# Exploring a nanobody interface with a winged helix regulator

The target is a bacterial winged helix-turn-helix transcriptional regulator. The site on it is mostly loop, bordered by two helices.

Target sequence: MFERCLYFNSNALVRKVNQTWKQAFKEVGLSPSHAYLLRLVIATPGLSQQMIADELNLEKSTVTRFIDKMEGEGYLTREILSNRQTREHNIYPTDKALALSDKLEAIGDRLYADMLNAVGDDDLKQLVSALRQTSEKF

Starting nanobody: QVQLVESGGGLVRPGGSLRLSCAASGSVGKIFTWGWYRQAPGKQRELVARINSAGLTNYADSVKGRFTISRDNAKNAVYLQMNSLKPEDTAVYYCNALIYSGSFYDYWGQGTQVTVSS

Here is the predicted structure of the unmutated complex.
């Protein structure tokens, strides 16, 4: 009945994607959102909260809440040693996060491989590209 | 324990080029991220370019297309190729390294002056 409707179809897809990703990251006890925050910060330590928000395409307030939770669970820190005094508000991974890195990336790789198998390489790339371009028009 | 030493700064005319170098010495652990920052008179220190261990780079909008950051892991060094220099690029340029050796440590160099003037 709603085959042409962007709202209906995008929300239906997102619900299935969210369930699949949530199940996959259960292995490490993290929501997909928190796992993607950790993956970003592990890959690029020392980003500001604004840079993280820009990269994840999230509101800064949402990023702050995620960082606070991950800091409270011992995965992230705002404080490191430096040979100069700075008032930087940058975000760094802890040893706990670094120790989890290989597992986080393996889960991501598995999910990507599953999507390639289910959708096909060309179709998946085309879909992701169309989603990114359409998002820019709003 | 770790020292970062910048070189390659100087005076250059508008449109010219400079190549900054920075090397880490001492008991260097794993260098996760190299960065170049700059501070002009009366301004706050700002990021110019970063490069992570996988080679992913980030640039300030004001230098995109003109500056290129690169790293040499064998030499524990980072470079900034600065082309098409403008008077507004005049600043002290600082090398920065985020190093892990049992914990993260944020090292900064002493800075090197770049002056772009006719």
């Amino acid at each position: 009945m709603f085959e042409r409707c962007l709202y209906f179809n995008s929300n239906a897809l997102v619900r299935k994607v969210n369930q699949t990703w949530k199940q996959a990251f259960k292995e490490v006890g993290l929501s997909p959102s928190h796992a993607y925050l950790l993956r970003l910060v592990i890959a690029t330590p020392g980003l500001s909260q604004q840079m993280i928000a820009d990269e994840l395409n999230l509101e800064k307030s949402t990023v702050t809440r995620f960082i606070d939770k991950m800091e409270g669970e011992g995965y992230l820190t705002r404080e490191i040693l430096s040979n100069r005094q700075t008032r930087e508000h940058n975000i760094y991974p802890t040893d706990k996060a670094l120790a989890l890195s290989d597992k986080l990336e393996a889960i991501g790789d598995r999910l990507y491989a599953d999507m390639l198998n289910a959708v096909g390489d060309d179709d998946l790339k085309q879909l992701v590209s169309a989603l990114r371009q359409t998002s820019e028009k709003f | 324990q770790v020292q970062l030493v910048e070189s390659g700064g100087g005076l250059v005319r508008p449109g010219g080029s400079l190549r900054l170098s920075c090397a880490a010495s001492g008991s260097v652990g794993k260098i996760f991220t190299w960065g170049w920052y700059r501070q002009a008179p009366g301004k706050q220190r700002e990021l110019v370019a970063r490069i992570n261990s996988a080679g992913l780079t980030n640039y300030a909008d004001s230098v995109k297309g003109r500056f290129t950051i690169s790293r040499d892991n064998a030499k524990n060094a980072v470079y900034l190729q600065m082309n098409s220099l403008k008077p507004e690029d005049t600043a002290v340029y600082y090398c920065n390294a985020l190093i892990y050796s049992g914990s993260f440590y944020d090292y900064w160099g002493q800075g090197t002056q770049v002056t772009v003037s006719s």

Three target stretches form the site: I42 to L47, where a helix ends; a loop from T77 to R84; and Y92 to L98, leading into another helix. Both chains have an L98, so watch which is meant.

All structures and affinity changes here are computed predictions, not measurements. Each trial mutates the baseline, the best design so far.

## Trial 1: R50P/F104S

In the binder's CDR2, R50 hydrogen-bonds to the backbone of target P45 and G46. In CDR3, F104 rests against target P45, P93 and L98. The variant ranks lower and cannot be placed reliably. Losing either the hydrogen bonds or the aromatic ring could be responsible.

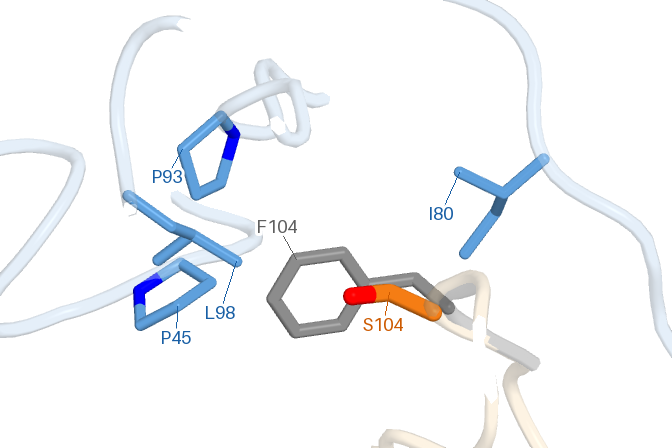
F104S overlaid on the baseline pose, with the old side chain gray, the new one orange, and target P45, I80, P93 and L98 blue. In every panel, a dashed line is a polar contact in that particular model; some don't hold up in repeat predictions, and the text doesn't count them.

## Trial 2: G102D

G102 in CDR3 only grazes target D95. Aspartate here is expected to reduce affinity. The pose is uncertain, but the acid may repel D95, or the loop may need glycine's flexibility.

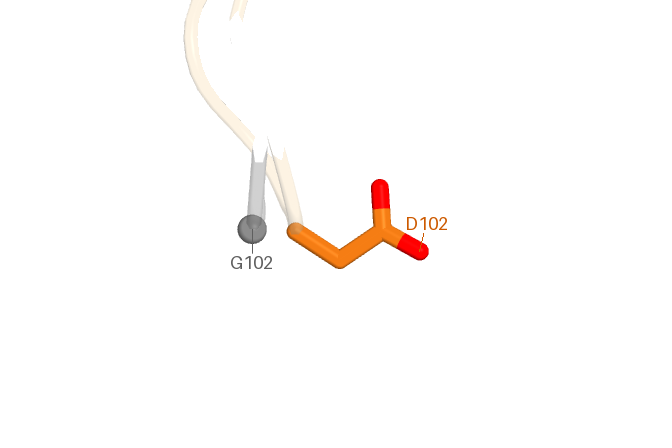
G102D overlaid on the baseline pose.

## Trial 3: Y105E

CDR3's Y105 lies along target L81, S82 and N83, hydrogen-bonding to the S82 backbone. The mutant ranks lower, without a dependable pose. Glutamate probably covers this loop less well than a broad ring.

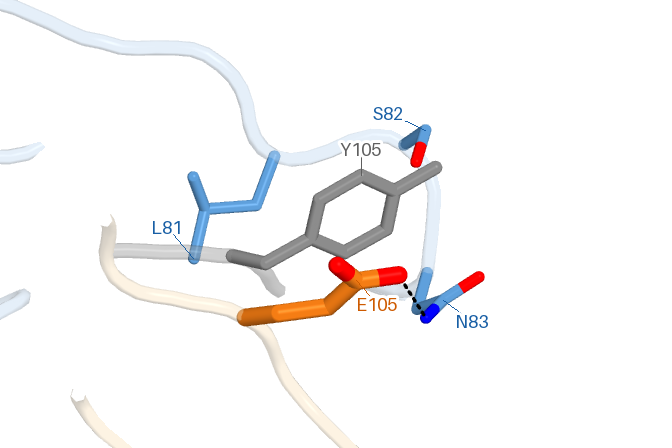
Y105E beside target L81, S82 and N83.

## Trial 4: F32M/Y100E/Y107N

F32 in CDR1 touches target P45. In CDR3, Y100 hydrogen-bonds to target D95 and meets target L98, while Y107 contacts N83. Replacing all three is expected to reduce affinity. No clear pose emerges, and the lost rings cannot be separated from the added charge near D95.

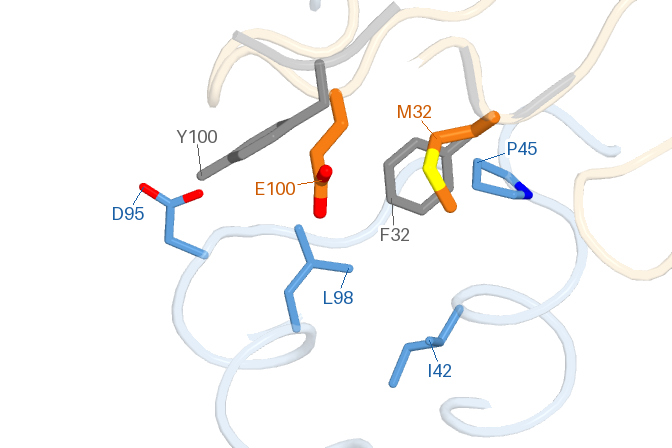
F32M/Y100E overlaid on the baseline pose, with target I42, P45, D95 and L98.

## Trial 5: N52Y

N52 in CDR2 hydrogen-bonds to target T44 and the A43 backbone. Tyrosine ranks lower and leaves the pose unresolved. In this baseline, the larger side chain may not make up for asparagine's bonds.

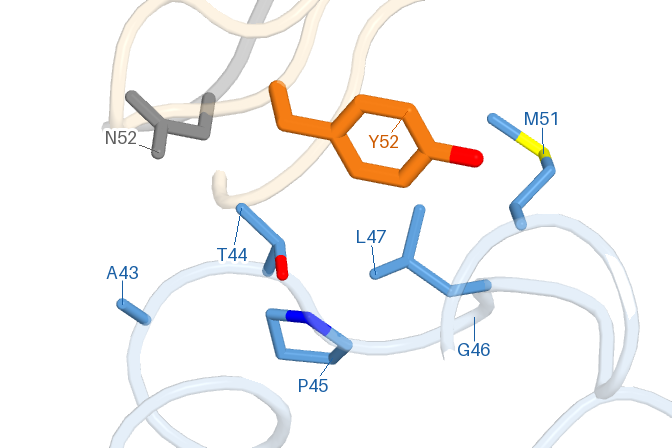
N52Y near target A43, T44 and P45.

## Trial 6: T33D/R50S

CDR1's T33 brushes target P45, whose backbone also accepts a hydrogen bond from binder R50. The pair is expected to reduce affinity and gives no trustworthy pose. Losing R50 is a suspect, as in trial 1, but neither trial isolates it.

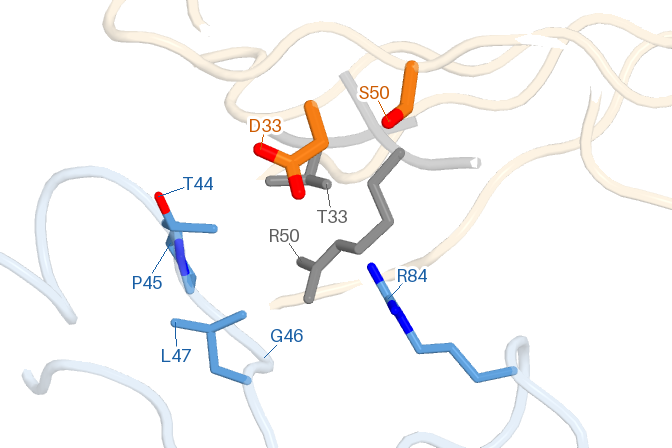
T33D/R50S with target T44, P45, G46, L47 and R84.

## Trial 7: N52Y/F104W

This trial replaces N52, bonded to target A43 and T44, and F104, set against target P45, P93 and L98. The design ranks far higher and becomes the baseline.

Y52 now leans on T44 and P45. W104 spans target P45, I80, Y92 and P93, hydrogen-bonds to the P93 backbone, and pairs its own backbone with L81. The larger ring plausibly fills this largely nonpolar surface better. Since N52Y alone ranks lower, the gain likely comes from tryptophan or from the combination.

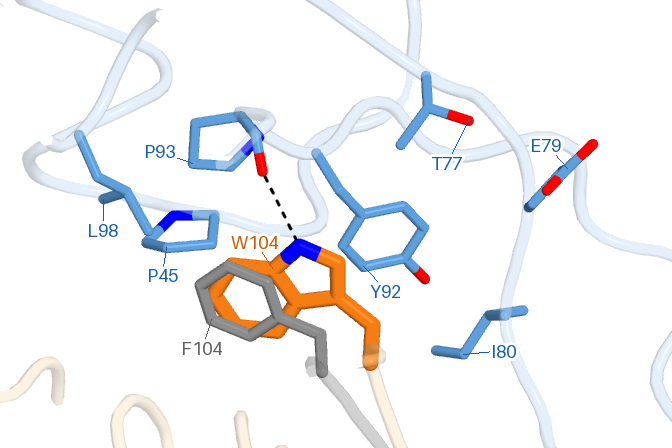
F104W among target P45, I80, Y92 and P93.

## Trial 8: D106M

CDR3's D106 touches target I80 and S82, while its backbone hydrogen-bonds to L81, S82 and N83. Methionine is expected to enhance affinity and is carried forward.

M106 keeps the backbone bonds and the I80 contact, and a nonpolar side chain probably suits that isoleucine better than a charge. Elsewhere, binder T33 bonds to the P45 backbone and binder Y37 to target E88, while Y100, W104 and Y107 lose some packing.

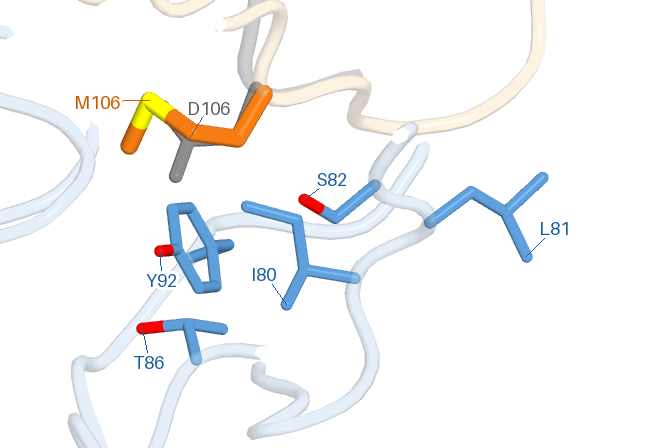
D106M beside target I80, L81 and S82.

## Trial 9: T33S/S53W/L56I

T33 now hydrogen-bonds to the target's P45 backbone. In CDR2, S53 scarcely reaches target A43, and L56 contacts target M51 and E55. The variant ranks higher, so all three mutations join the baseline.

W53 covers I42 and A43 and hydrogen-bonds to the I42 backbone, while I56 meets T44. S33 has no lasting contact, and the links to target E88 disappear. Better coverage of the helix end may outweigh those losses, though no single mutation can be credited.

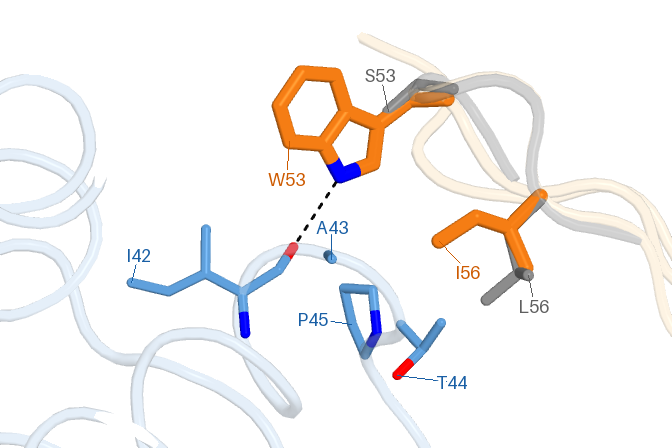
S53W/L56I near target I42 to P45, with the previous binder overlaid on the new pose.

## Trial 10: Y100N/W104H

Y100 contacts target D95 and L98, and W104 bridges target P45, I80, Y92 and P93. These mutations are expected to reduce affinity sharply. With no reliable pose, the best guess is that smaller, more polar side chains give up packing at one or both positions.

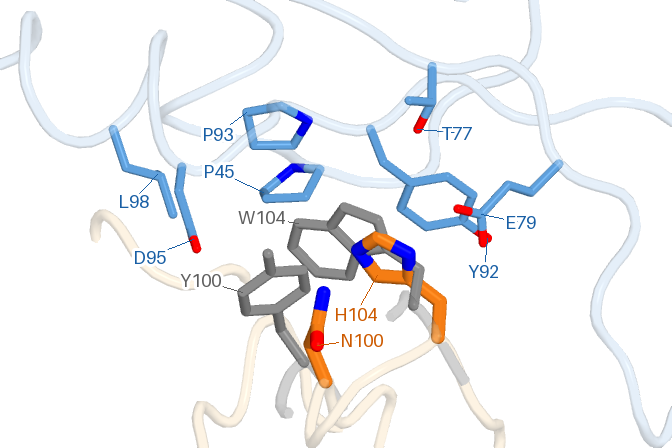
Y100N/W104H with target P45, Y92, P93, D95 and L98.

## Trial 11: Y52I/L98A

Y52 rests on target T44 and P45, and the binder's L98, in CDR3, on P45 and Y92. The variant ranks far lower, and its placement is uncertain. Both side chains shrink, which may loosen the fit around P45.

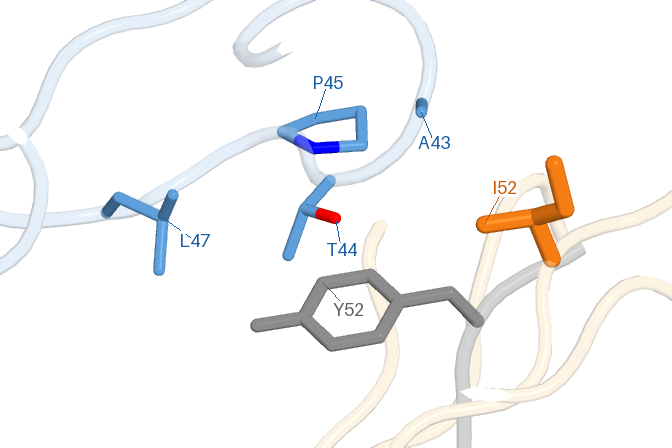
Y52I near target A43, T44, P45 and L47.

## Trial 12: L98K

Here binder L98, against target P45 and Y92, changes alone. A large drop in affinity is predicted.

K98 touches and hydrogen-bonds to Y92 but loses P45. The pose shifts, costing W104 its I80 contact and its backbone bond with L81. A charge seems poorly suited to this nonpolar spot, even when it adds a hydrogen bond.

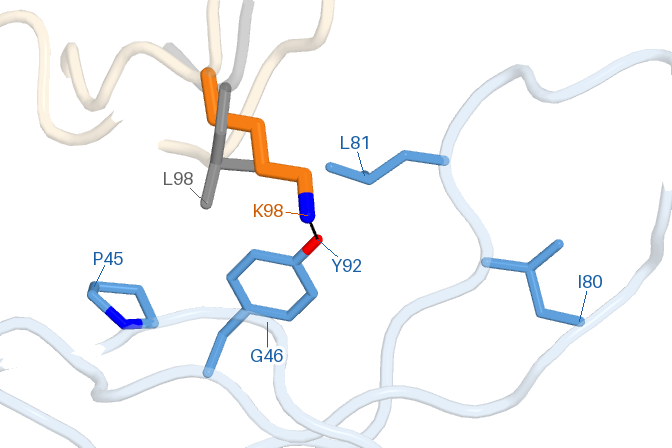
L98K among target P45, I80, L81 and Y92.

## Trial 13: W104F

W104, which touches all three target stretches, returns to its starting identity. The design ranks lower.

F104 contacts target I80, P93 and L98, but loses P45, Y92 and the hydrogen bonds to L81 and P93. This isolates a contribution from tryptophan, probably through its wider ring and the NH donor that phenylalanine lacks.

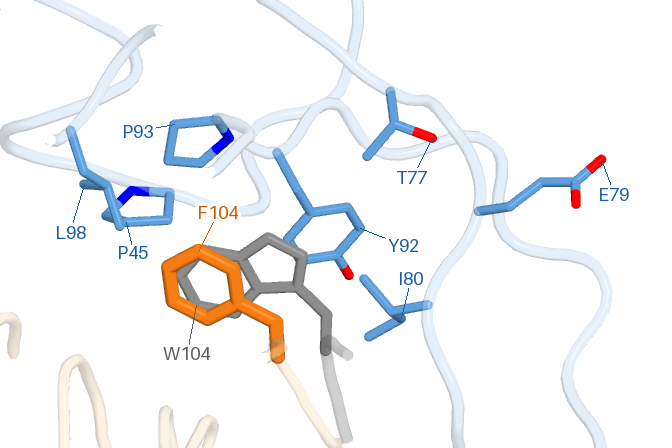
W104F with target P45, I80, Y92, P93 and L98.

## Trial 14: Y100L

Y100 hydrogen-bonds to target D95 and lies against both it and target L98. Leucine ranks about the same, so the baseline stays. L100 only skims those residues, suggesting that tyrosine's contacts add little.

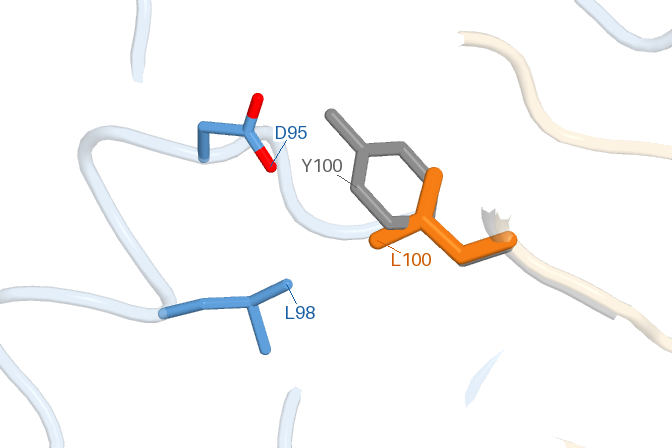
Y100L beside target D95 and L98.

## Trial 15: A54I

A54 in CDR2 makes no consistent contact with the target. Isoleucine is expected to enhance affinity and enters the baseline.

I54 reaches target A43, and neighboring W53 gains a hydrogen bond to the A43 backbone. The extra nonpolar bulk appears to settle CDR2 against the helix end.

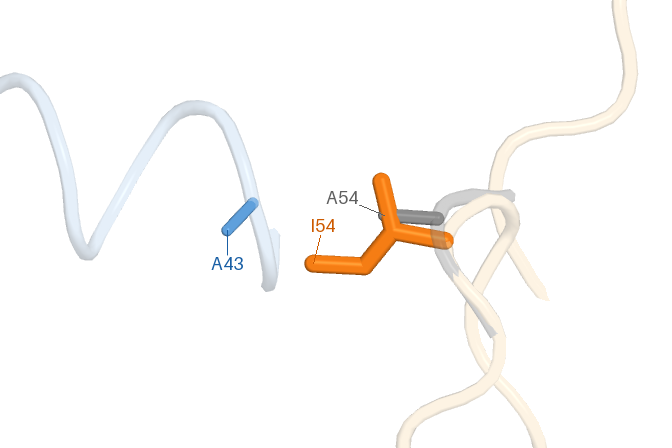
A54I next to target A43.

## Trial 16: Y100R

The tyrosine against target D95 and L98 now becomes arginine. Predicted affinity is essentially unchanged, and Y100 is retained. R100 forms a salt bridge with D95, which may merely offset the lost packing and hydrogen bond.

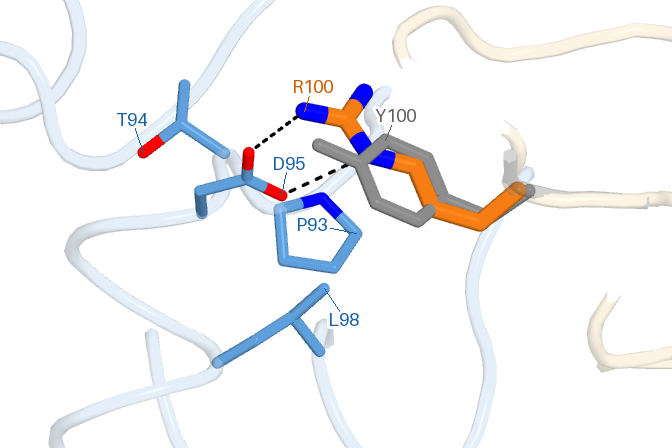
Y100R with target P93, T94, D95 and L98.

## Trial 17: L98V

Binder L98, touching target P45 and Y92, becomes valine. The mutant ranks lower. V98 contacts target I80 instead, so being nonpolar is apparently not enough: leucine's reach and shape seem to matter too.

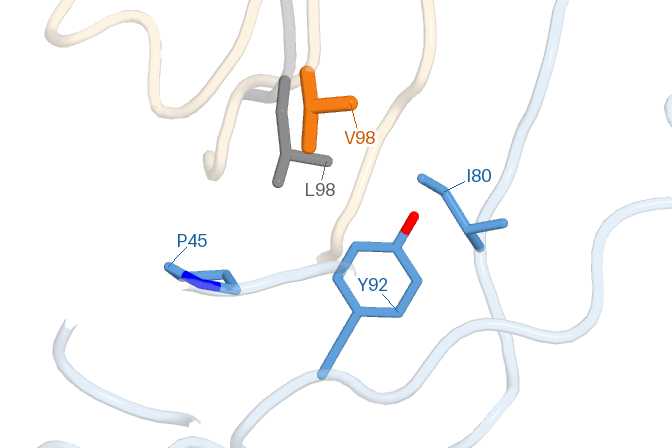
L98V among target P45, I80 and Y92.

## The best design

The baseline from trial 15 is the best overall. It carries T33S/N52Y/S53W/A54I/L56I/F104W/D106M, ranks far higher than the start, and has a confidently predicted interface.

Final sequence: QVQLVESGGGLVRPGGSLRLSCAASGSVGKIFSWGWYRQAPGKQRELVARIYWIGITNYADSVKGRFTISRDNAKNAVYLQMNSLKPEDTAVYYCNALIYSGSWYMYWGQGTQVTVSS

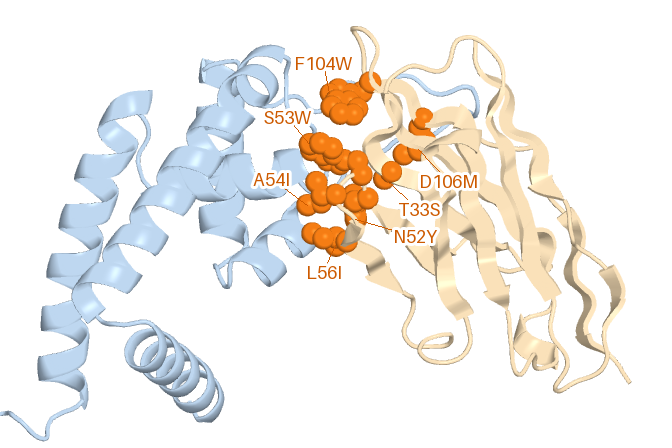
The final complex, with the target pale blue, the binder pale orange and mutated side chains as orange spheres.

## What this target wants

The predictions favor close, nonpolar packing around target P45, I80, Y92 and P93. Tryptophan at binder position 104 and leucine at 98 have the clearest support. Methionine is preferred to aspartate at 106, where CDR3 forms backbone bonds with the target loop, and tyrosine to glutamate at 105.

At target I42 to P45, they favor aromatic and branched nonpolar side chains in CDR2. I54 helps as a single mutation, whereas Y52, W53 and I56 are supported only in combinations. Position 100 is more permissive, accepting tyrosine, leucine or arginine.

They argue against shortening or charging binder L98, shrinking W104, and placing acids at 102 or 105.